# Side-chain choices in a minibinder against a DUF2730 domain-containing protein

Target, a DUF2730 domain-containing protein: MDIDMLIRAGQFVFTIAVGMFSIATARKASSKADAEALAKRLNSQDARILTLEQQLLHMPDSHQMSELAGDMKAIKAELAGVARELAPLARSVDRINDYLLNARAQ

Starting binder: SEFYERQLRGLDRAEARIRASGDDSEEARELIRQLEAFKRVTRRLEAQEAAFRANAERLLRLLRAAGASPEEVERVRRLLLD

Structure prediction before any mutation:
Amino acid sequence: MDIDMLIRAGQFVFTIAVGMFSIATARKASSKADAEALAKRLNSQDARILTLEQQLLHMPDSHQMSELAGDMKAIKAELAGVARELAPLARSVDRINDYLLNARAQ
Amino acid sequence: SEFYERQLRGLDRAEARIRASGDDSEEARELIRQLEAFKRVTRRLEAQEAAFRANAERLLRLLRAAGASPEEVERVRRLLLD
């Protein structure tokens, strides 16, 4: 095997290894990014709720404003419930992804 | 919305892969339960956003009825809905 053949074989193996590593890294990063995207959406809603509550504090009292404030309290409680349910599921994302990578190999 | 549709499709695909594997172990069943819980949470968040949007639109109507300027109403709309 001459030196030129050995160099080309090494370049081919390195290219395949880099490609396989990049695919695995992208999948793991994408799965974590997907879970983080849902958490970011939830945090964005929490910030919007806070903004609306601040607007309500500066509004004149009325029956309609009291009713709206009450409905916002229920919406805030629902978001808190969603957050509580999401937290343990987010911790399991790595297990789900590891299982699916192994199942794919089969 | 498109965000929630993409999330739910991804969860459906993950669950379908586990079911198609034929694996009936306790680990596989637990992962399926977790994926179904993930879909429930995703749908709950979608519904919560719809409820918030409806409530924010009510606030904007009350602002207009109270005589807020078009500039003030638009400022609040951007803060809540953009």

Every structure and every effect on binding described here is a computational prediction, not a measurement.

## The middle and ends of the binder's second helix

Q: Does the variant with V to R at position 41 bind the target less well than the starting design?

A: Yes, it is predicted to bind far less well. In the middle of helix 2, binder V41 rests against target E85, L86 and L89. With arginine, the binder cannot be placed reliably, perhaps because a long, charged side chain fits poorly beside those leucines. V41 stays.

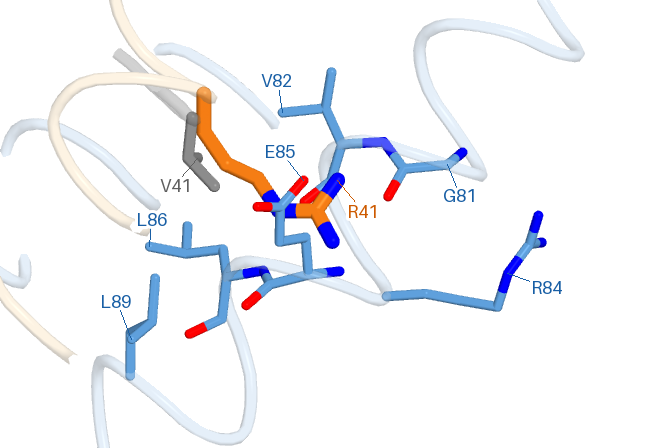
V to R at position 41, laid onto the earlier pose near target E85, L86 and L89, with the old side chain gray, the new orange and target residues blue. In every panel, a dashed line is a polar contact in that particular model; the text counts only contacts that most of the models share.

Q: How does L to I at position 45 change affinity for the target?

A: It lowers predicted affinity. Binder L45 meets target L38, R41, L42 and V82. Isoleucine loses R41, and binder N55 loses its hydrogen bond to the backbone of target L68. Branching closer to the backbone may give isoleucine the poorer shape here, so L45 stays.

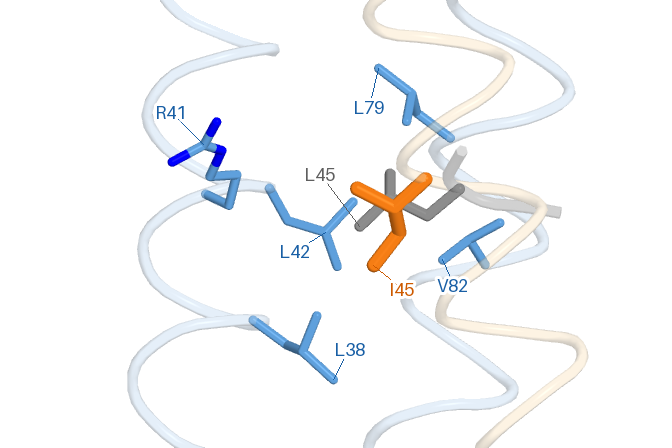
L to I at position 45, with target L38, R41, L42 and V82.

Q: Would L to Y at position 31, with Q to I at position 34, hurt the binder's grip?

A: No, the modelled grip improves. Early in helix 2, binder Y31 keeps leucine's contacts with target I96 and Y99 and adds R95. Binder I34 gives up target L89 and a hydrogen bond to S92, lying against S92 and I96 instead. Either substitution could be responsible, and both enter the best design so far.

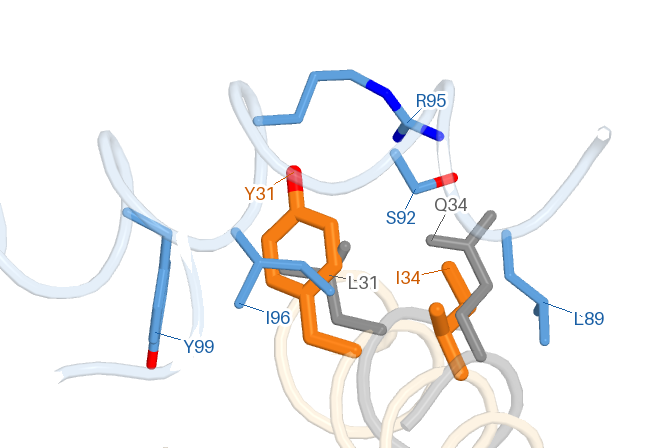
L to Y at position 31 and Q to I at position 34, with target S92, R95, I96 and Y99.

Q: Does F to I at position 38, with R to P at position 58, make the association less stable?

A: Yes, it is computed to be far less stable. Binder F38 reaches target A35, L86, L89 and V93, whereas isoleucine keeps only L89. Binder R58's salt bridge to target D71 and contact with L68 disappear, and the binder shifts. Lost packing, lost charge pairing and proline's tendency to break helices could all contribute. Neither substitution is kept.

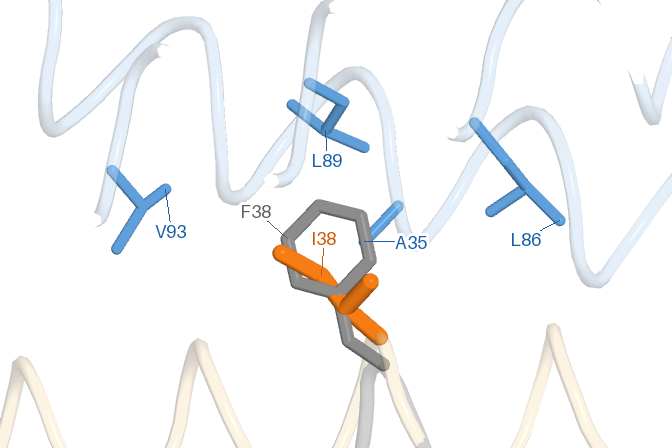
F to I at position 38, with target A35, L86, L89 and V93, the earlier binder overlaid on this variant's pose.

Q: Does the variant with A to V at position 51 bind less well than the best design so far?

A: No, it is predicted to bind better. Both side chains touch target I75, and the larger valine may cover that nonpolar surface more fully. The gain comes despite losses nearby, including binder N55's hydrogen bond to the backbone of target L68. V51 is carried forward.

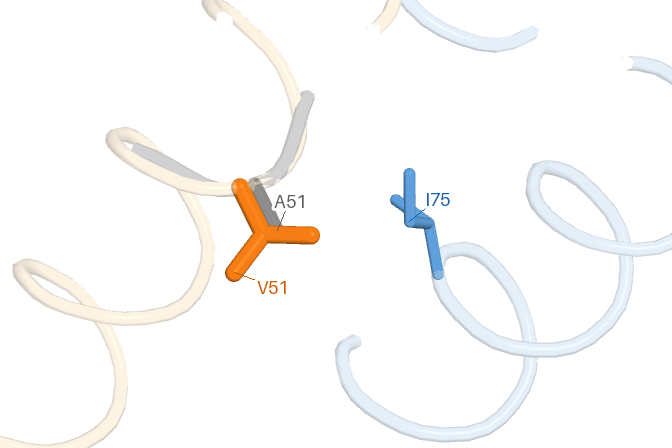
A to V at position 51, with target I75.

## Charged contacts and the flanking helices

Q: How does R to N at position 44 change affinity?

A: It is expected to lower it. On helix 2, binder R44 forms salt bridges with target E78 and E85 and a hydrogen bond to the backbone of G81. Short, neutral asparagine cannot replace that charge pairing, and it meets target L42 in a different binding arrangement. R44 stays.

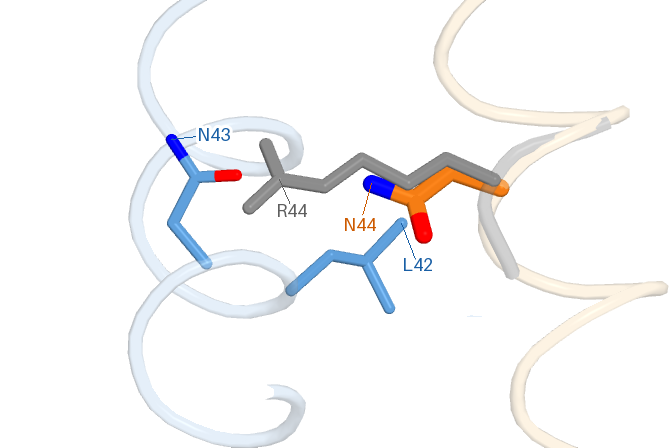
R to N at position 44, with target L42 and N43, the earlier binder overlaid on this variant's pose.

Q: Would Q to N at position 7, with V to Y at position 41, hurt the binder's grip?

A: Yes, predicted binding weakens greatly. On helix 1, binder position 7 loses its hydrogen bond to the backbone of target D34. Binder Y41 adds target V82 and L89 to its contacts, but the binder shifts, perhaps to accommodate the ring. The two effects cannot be separated, and both substitutions are dropped.

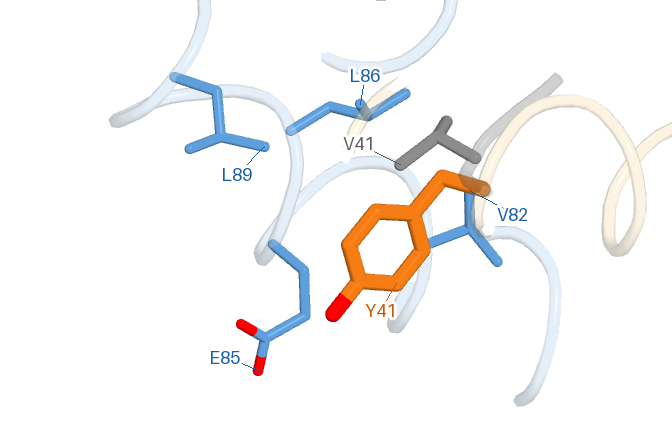
V to Y at position 41, with target V82, E85, L86 and L89.

Q: Does L to M at position 80 make the association less stable?

A: Yes, the modelled association is less stable. On helix 3, binder L80 lies against target T51 and L52, while methionine retains only L52. Branched leucine may fill this spot better than a slender, flexible chain. L80 stays.

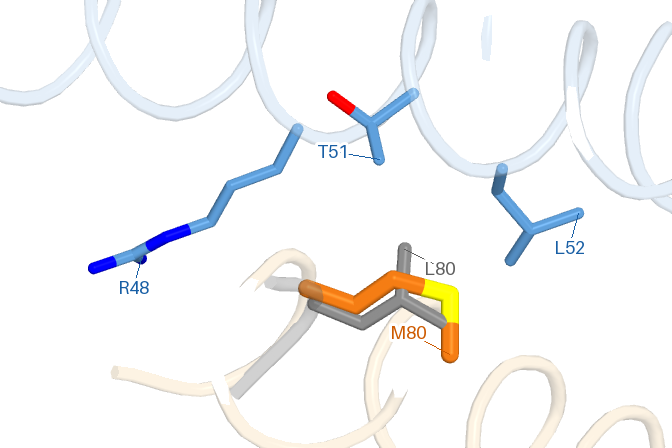
L to M at position 80, with target R48, T51 and L52.

Q: Does the variant with E to A at position 49 bind less well than the best design so far?

A: Yes, weaker binding is predicted. Binder E49, on helix 2, touches target Q45 and forms a salt bridge with target R41. Alanine only grazes target L79, with the binder seated differently, which suggests that the charge pair helps align the partners. E49 stays.

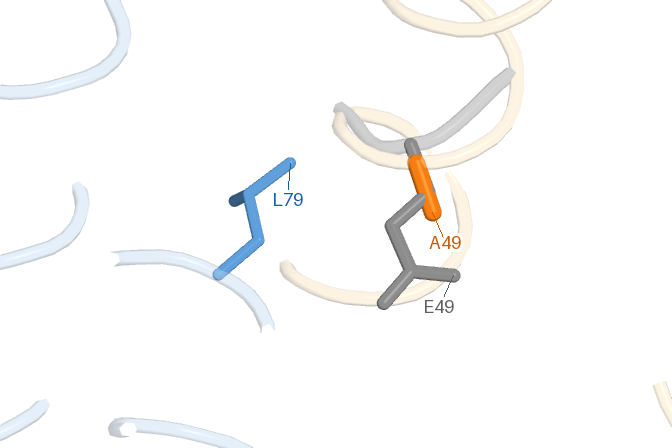
E to A at position 49, with target L79, the earlier binder overlaid on this variant's pose.

Q: How does F to Y at position 3, with D to E at position 82, change affinity?

A: Computed affinity falls. On helix 1, binder Y3 keeps target A37 and R41 but loses L38, which may suit the less polar phenylalanine. The binder's terminal residue, 82, hydrogen-bonds to target R48 through its own backbone either way. The contacts point toward position 3 without isolating it, and neither substitution is kept.

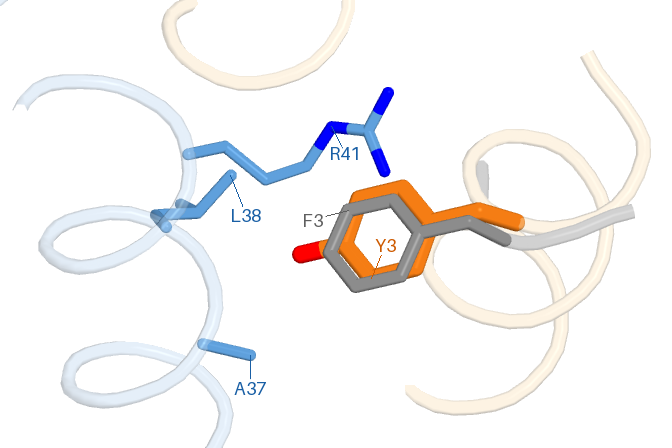
F to Y at position 3, with target A37, L38 and R41.

## Polar and nonpolar groups along the second helix

Q: Would F to Y at position 52 hurt the binder's grip?

A: Yes, it is expected to weaken binding. Binder F52 spans target Q45, R48, I49 and L52 on one helix and M72 and I75 on another. Tyrosine gains a hydrogen bond to the backbone of target R48 but loses M72 and I75. That bond apparently does not repay the lost nonpolar contact, so F52 stays.

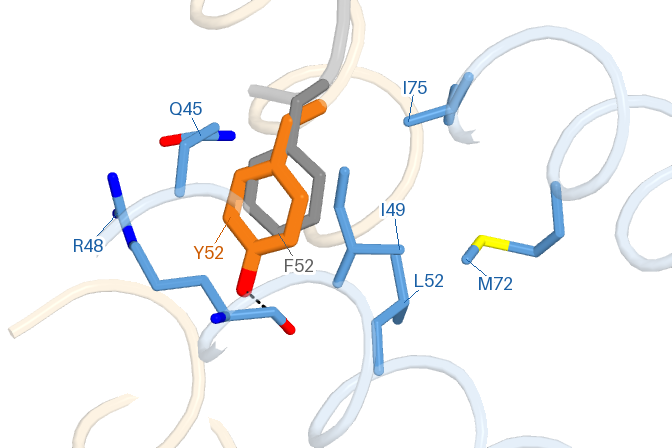
F to Y at position 52, with target R48, I49, L52, M72 and I75.

Q: Does I to Q at position 34 make the association less stable?

A: No, it is predicted to become more stable. Restoring the binder's original glutamine recovers the hydrogen bond to target S92 while keeping contact with I96. An amide seems the better partner for serine's hydroxyl, and Q34 is carried forward. This also suggests that binder Y31 supplied the gain when positions 31 and 34 changed together.

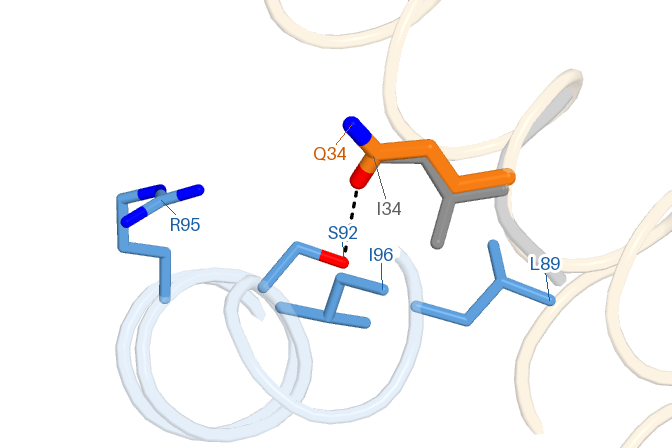
I to Q at position 34, with target L89, S92, R95 and I96.

Q: Does the variant with V to Q at position 41 bind less well than the best design so far?

A: Yes, its computed binding is far weaker. Glutamine keeps target E85 and L86 but loses L89, and binder R17 loses its hydrogen bond to the backbone of target L100. Like arginine and tyrosine, glutamine is larger and more polar than valine, suggesting a site suited to something compact and nonpolar. V41 stays.

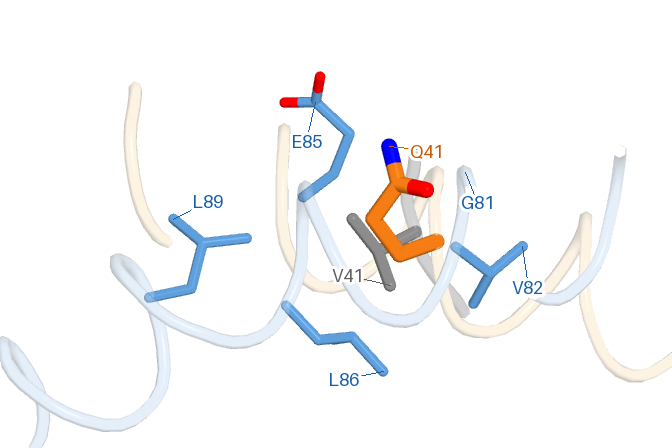
V to Q at position 41, with target V82, E85, L86 and L89.

## Around the first turns of the second helix

Q: How does A to I at position 28, with N to G at position 55, change affinity?

A: Predicted affinity drops. Binder A28 only brushes target Y99, while isoleucine meets L100 and R104 in a rearranged complex. Farther along helix 2, glycine gives up binder N55's contacts with target L68 and I75 and may also loosen the helix. Either change could be responsible, and neither is kept.

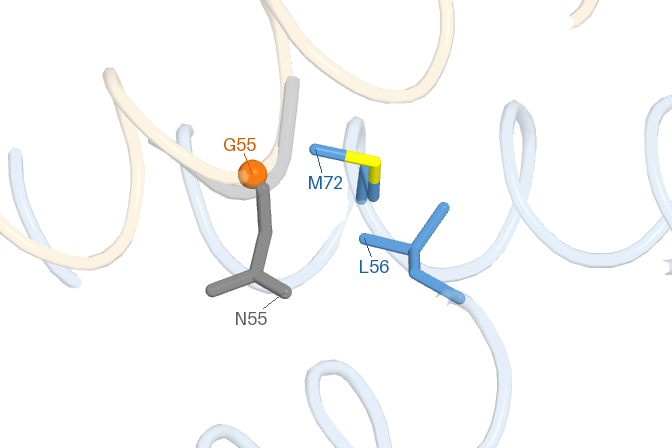
N to G at position 55, with target L56 and M72, the earlier binder overlaid on this variant's pose.

Q: Would Y to G at position 31, with R to D at position 53, hurt the binder's grip?

A: Yes, the modelled grip weakens. Glycine loses binder Y31's contacts with target R95, I96 and Y99, and binder I18 parts from target Y99 and L100. Binder position 53, previously without a lasting contact, gains a salt bridge to target R48, which apparently cannot offset the losses. Both substitutions are dropped.

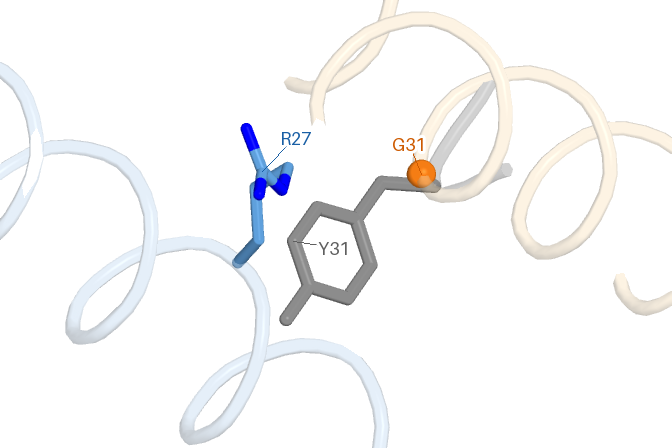
Y to G at position 31, with target R27, the earlier binder overlaid on this variant's pose.

Q: Does Y to N at position 31 make the association less stable?

A: Yes, predicted stability falls sharply. Binder N31 keeps target I96 but loses R95 and Y99, and the binder sits differently. A small amide probably cannot replace the broad surface of an aromatic ring. Y31 stays.

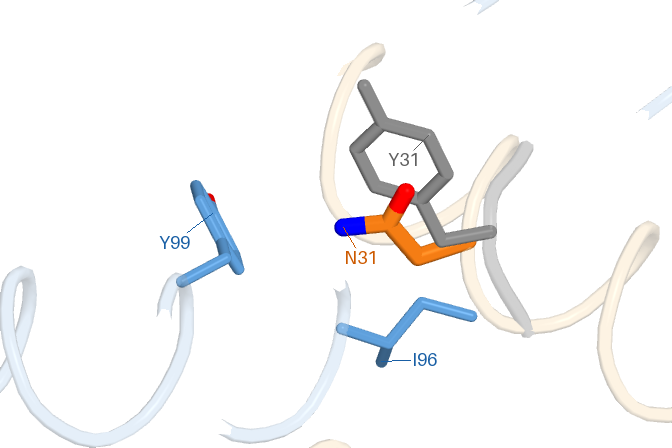
Y to N at position 31, with target I96 and Y99, the earlier binder overlaid on this variant's pose.

Q: Does the variant with Q to F at position 7 and Y to Q at position 31 bind less well than the best design so far?

A: Yes, it is expected to bind less well. The complex rearranges, and binder position 7 moves from skimming target D34 and A37 to lying against L86, L89 and A90. Binder Q31 leaves target R95, I96 and Y99 altogether. This fits a role for tyrosine's ring, though position 7 may also contribute. Neither substitution is kept.

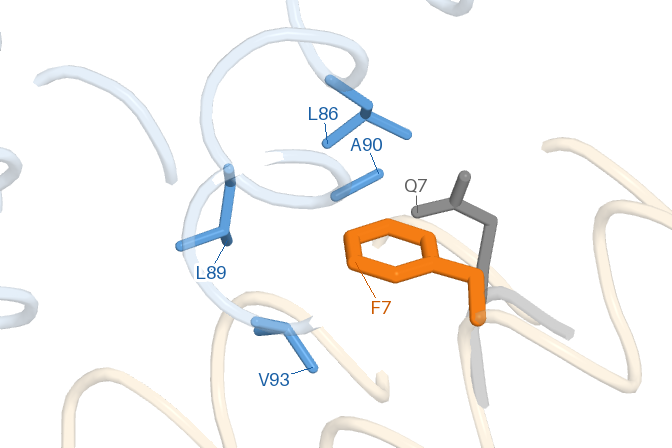
Q to F at position 7, with target L86, L89 and A90, the earlier binder overlaid on this variant's pose.

Q: How does F to I at position 38, on its own, change affinity?

A: It lowers computed affinity. Binder F38 here touches target A35, L38, L89 and V93, while isoleucine holds only L89, probably lacking the ring's reach. The drop is milder than with proline also at position 58, hinting that proline adds its own cost, although the parent designs differ. F38 stays.

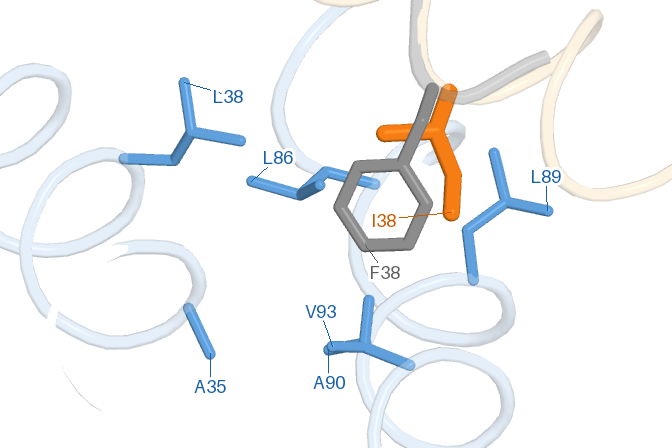
F to I at position 38, with target A35, L38, L89 and V93.

## The whole interface

Best design overall: SEFYERQLRGLDRAEARIRASGDDSEEAREYIRQLEAFKRVTRRLEAQEAVFRANAERLLRLLRAAGASPEEVERVRRLLLD

This design is predicted to bind far better than the start. It differs by L to Y at position 31 and A to V at position 51.

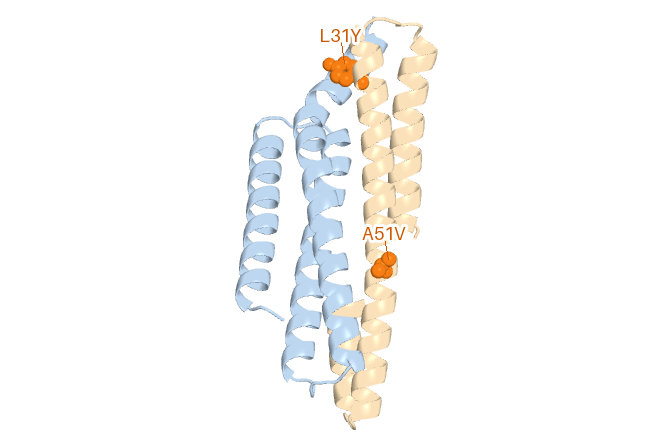
The final complex, target pale blue and binder pale orange, with the changed binder side chains, Y31 and V51, as orange spheres.

The predictions favor an interface carried mainly by the binder's second helix. They favor aromatic rings at binder Y31, against target R95, I96 and Y99, and at binder F38 and F52, which each span two target helices. Compact valine suits binder positions 41 and 51, and leucine suits 45 and, on helix 3, 80. The preferred polar pairings are binder Q34 with target S92, binder R44 with target E78 and E85, and binder E49 with target R41.

The same predictions argue against larger, more polar residues at binder position 41, small or amide side chains at 31, isoleucine at 38 or 45, a hydroxyl on the ring at 52, and removal of the charge at 44 or 49. Proline and glycine within helix 2 also look unfavorable, though they appear only alongside other substitutions.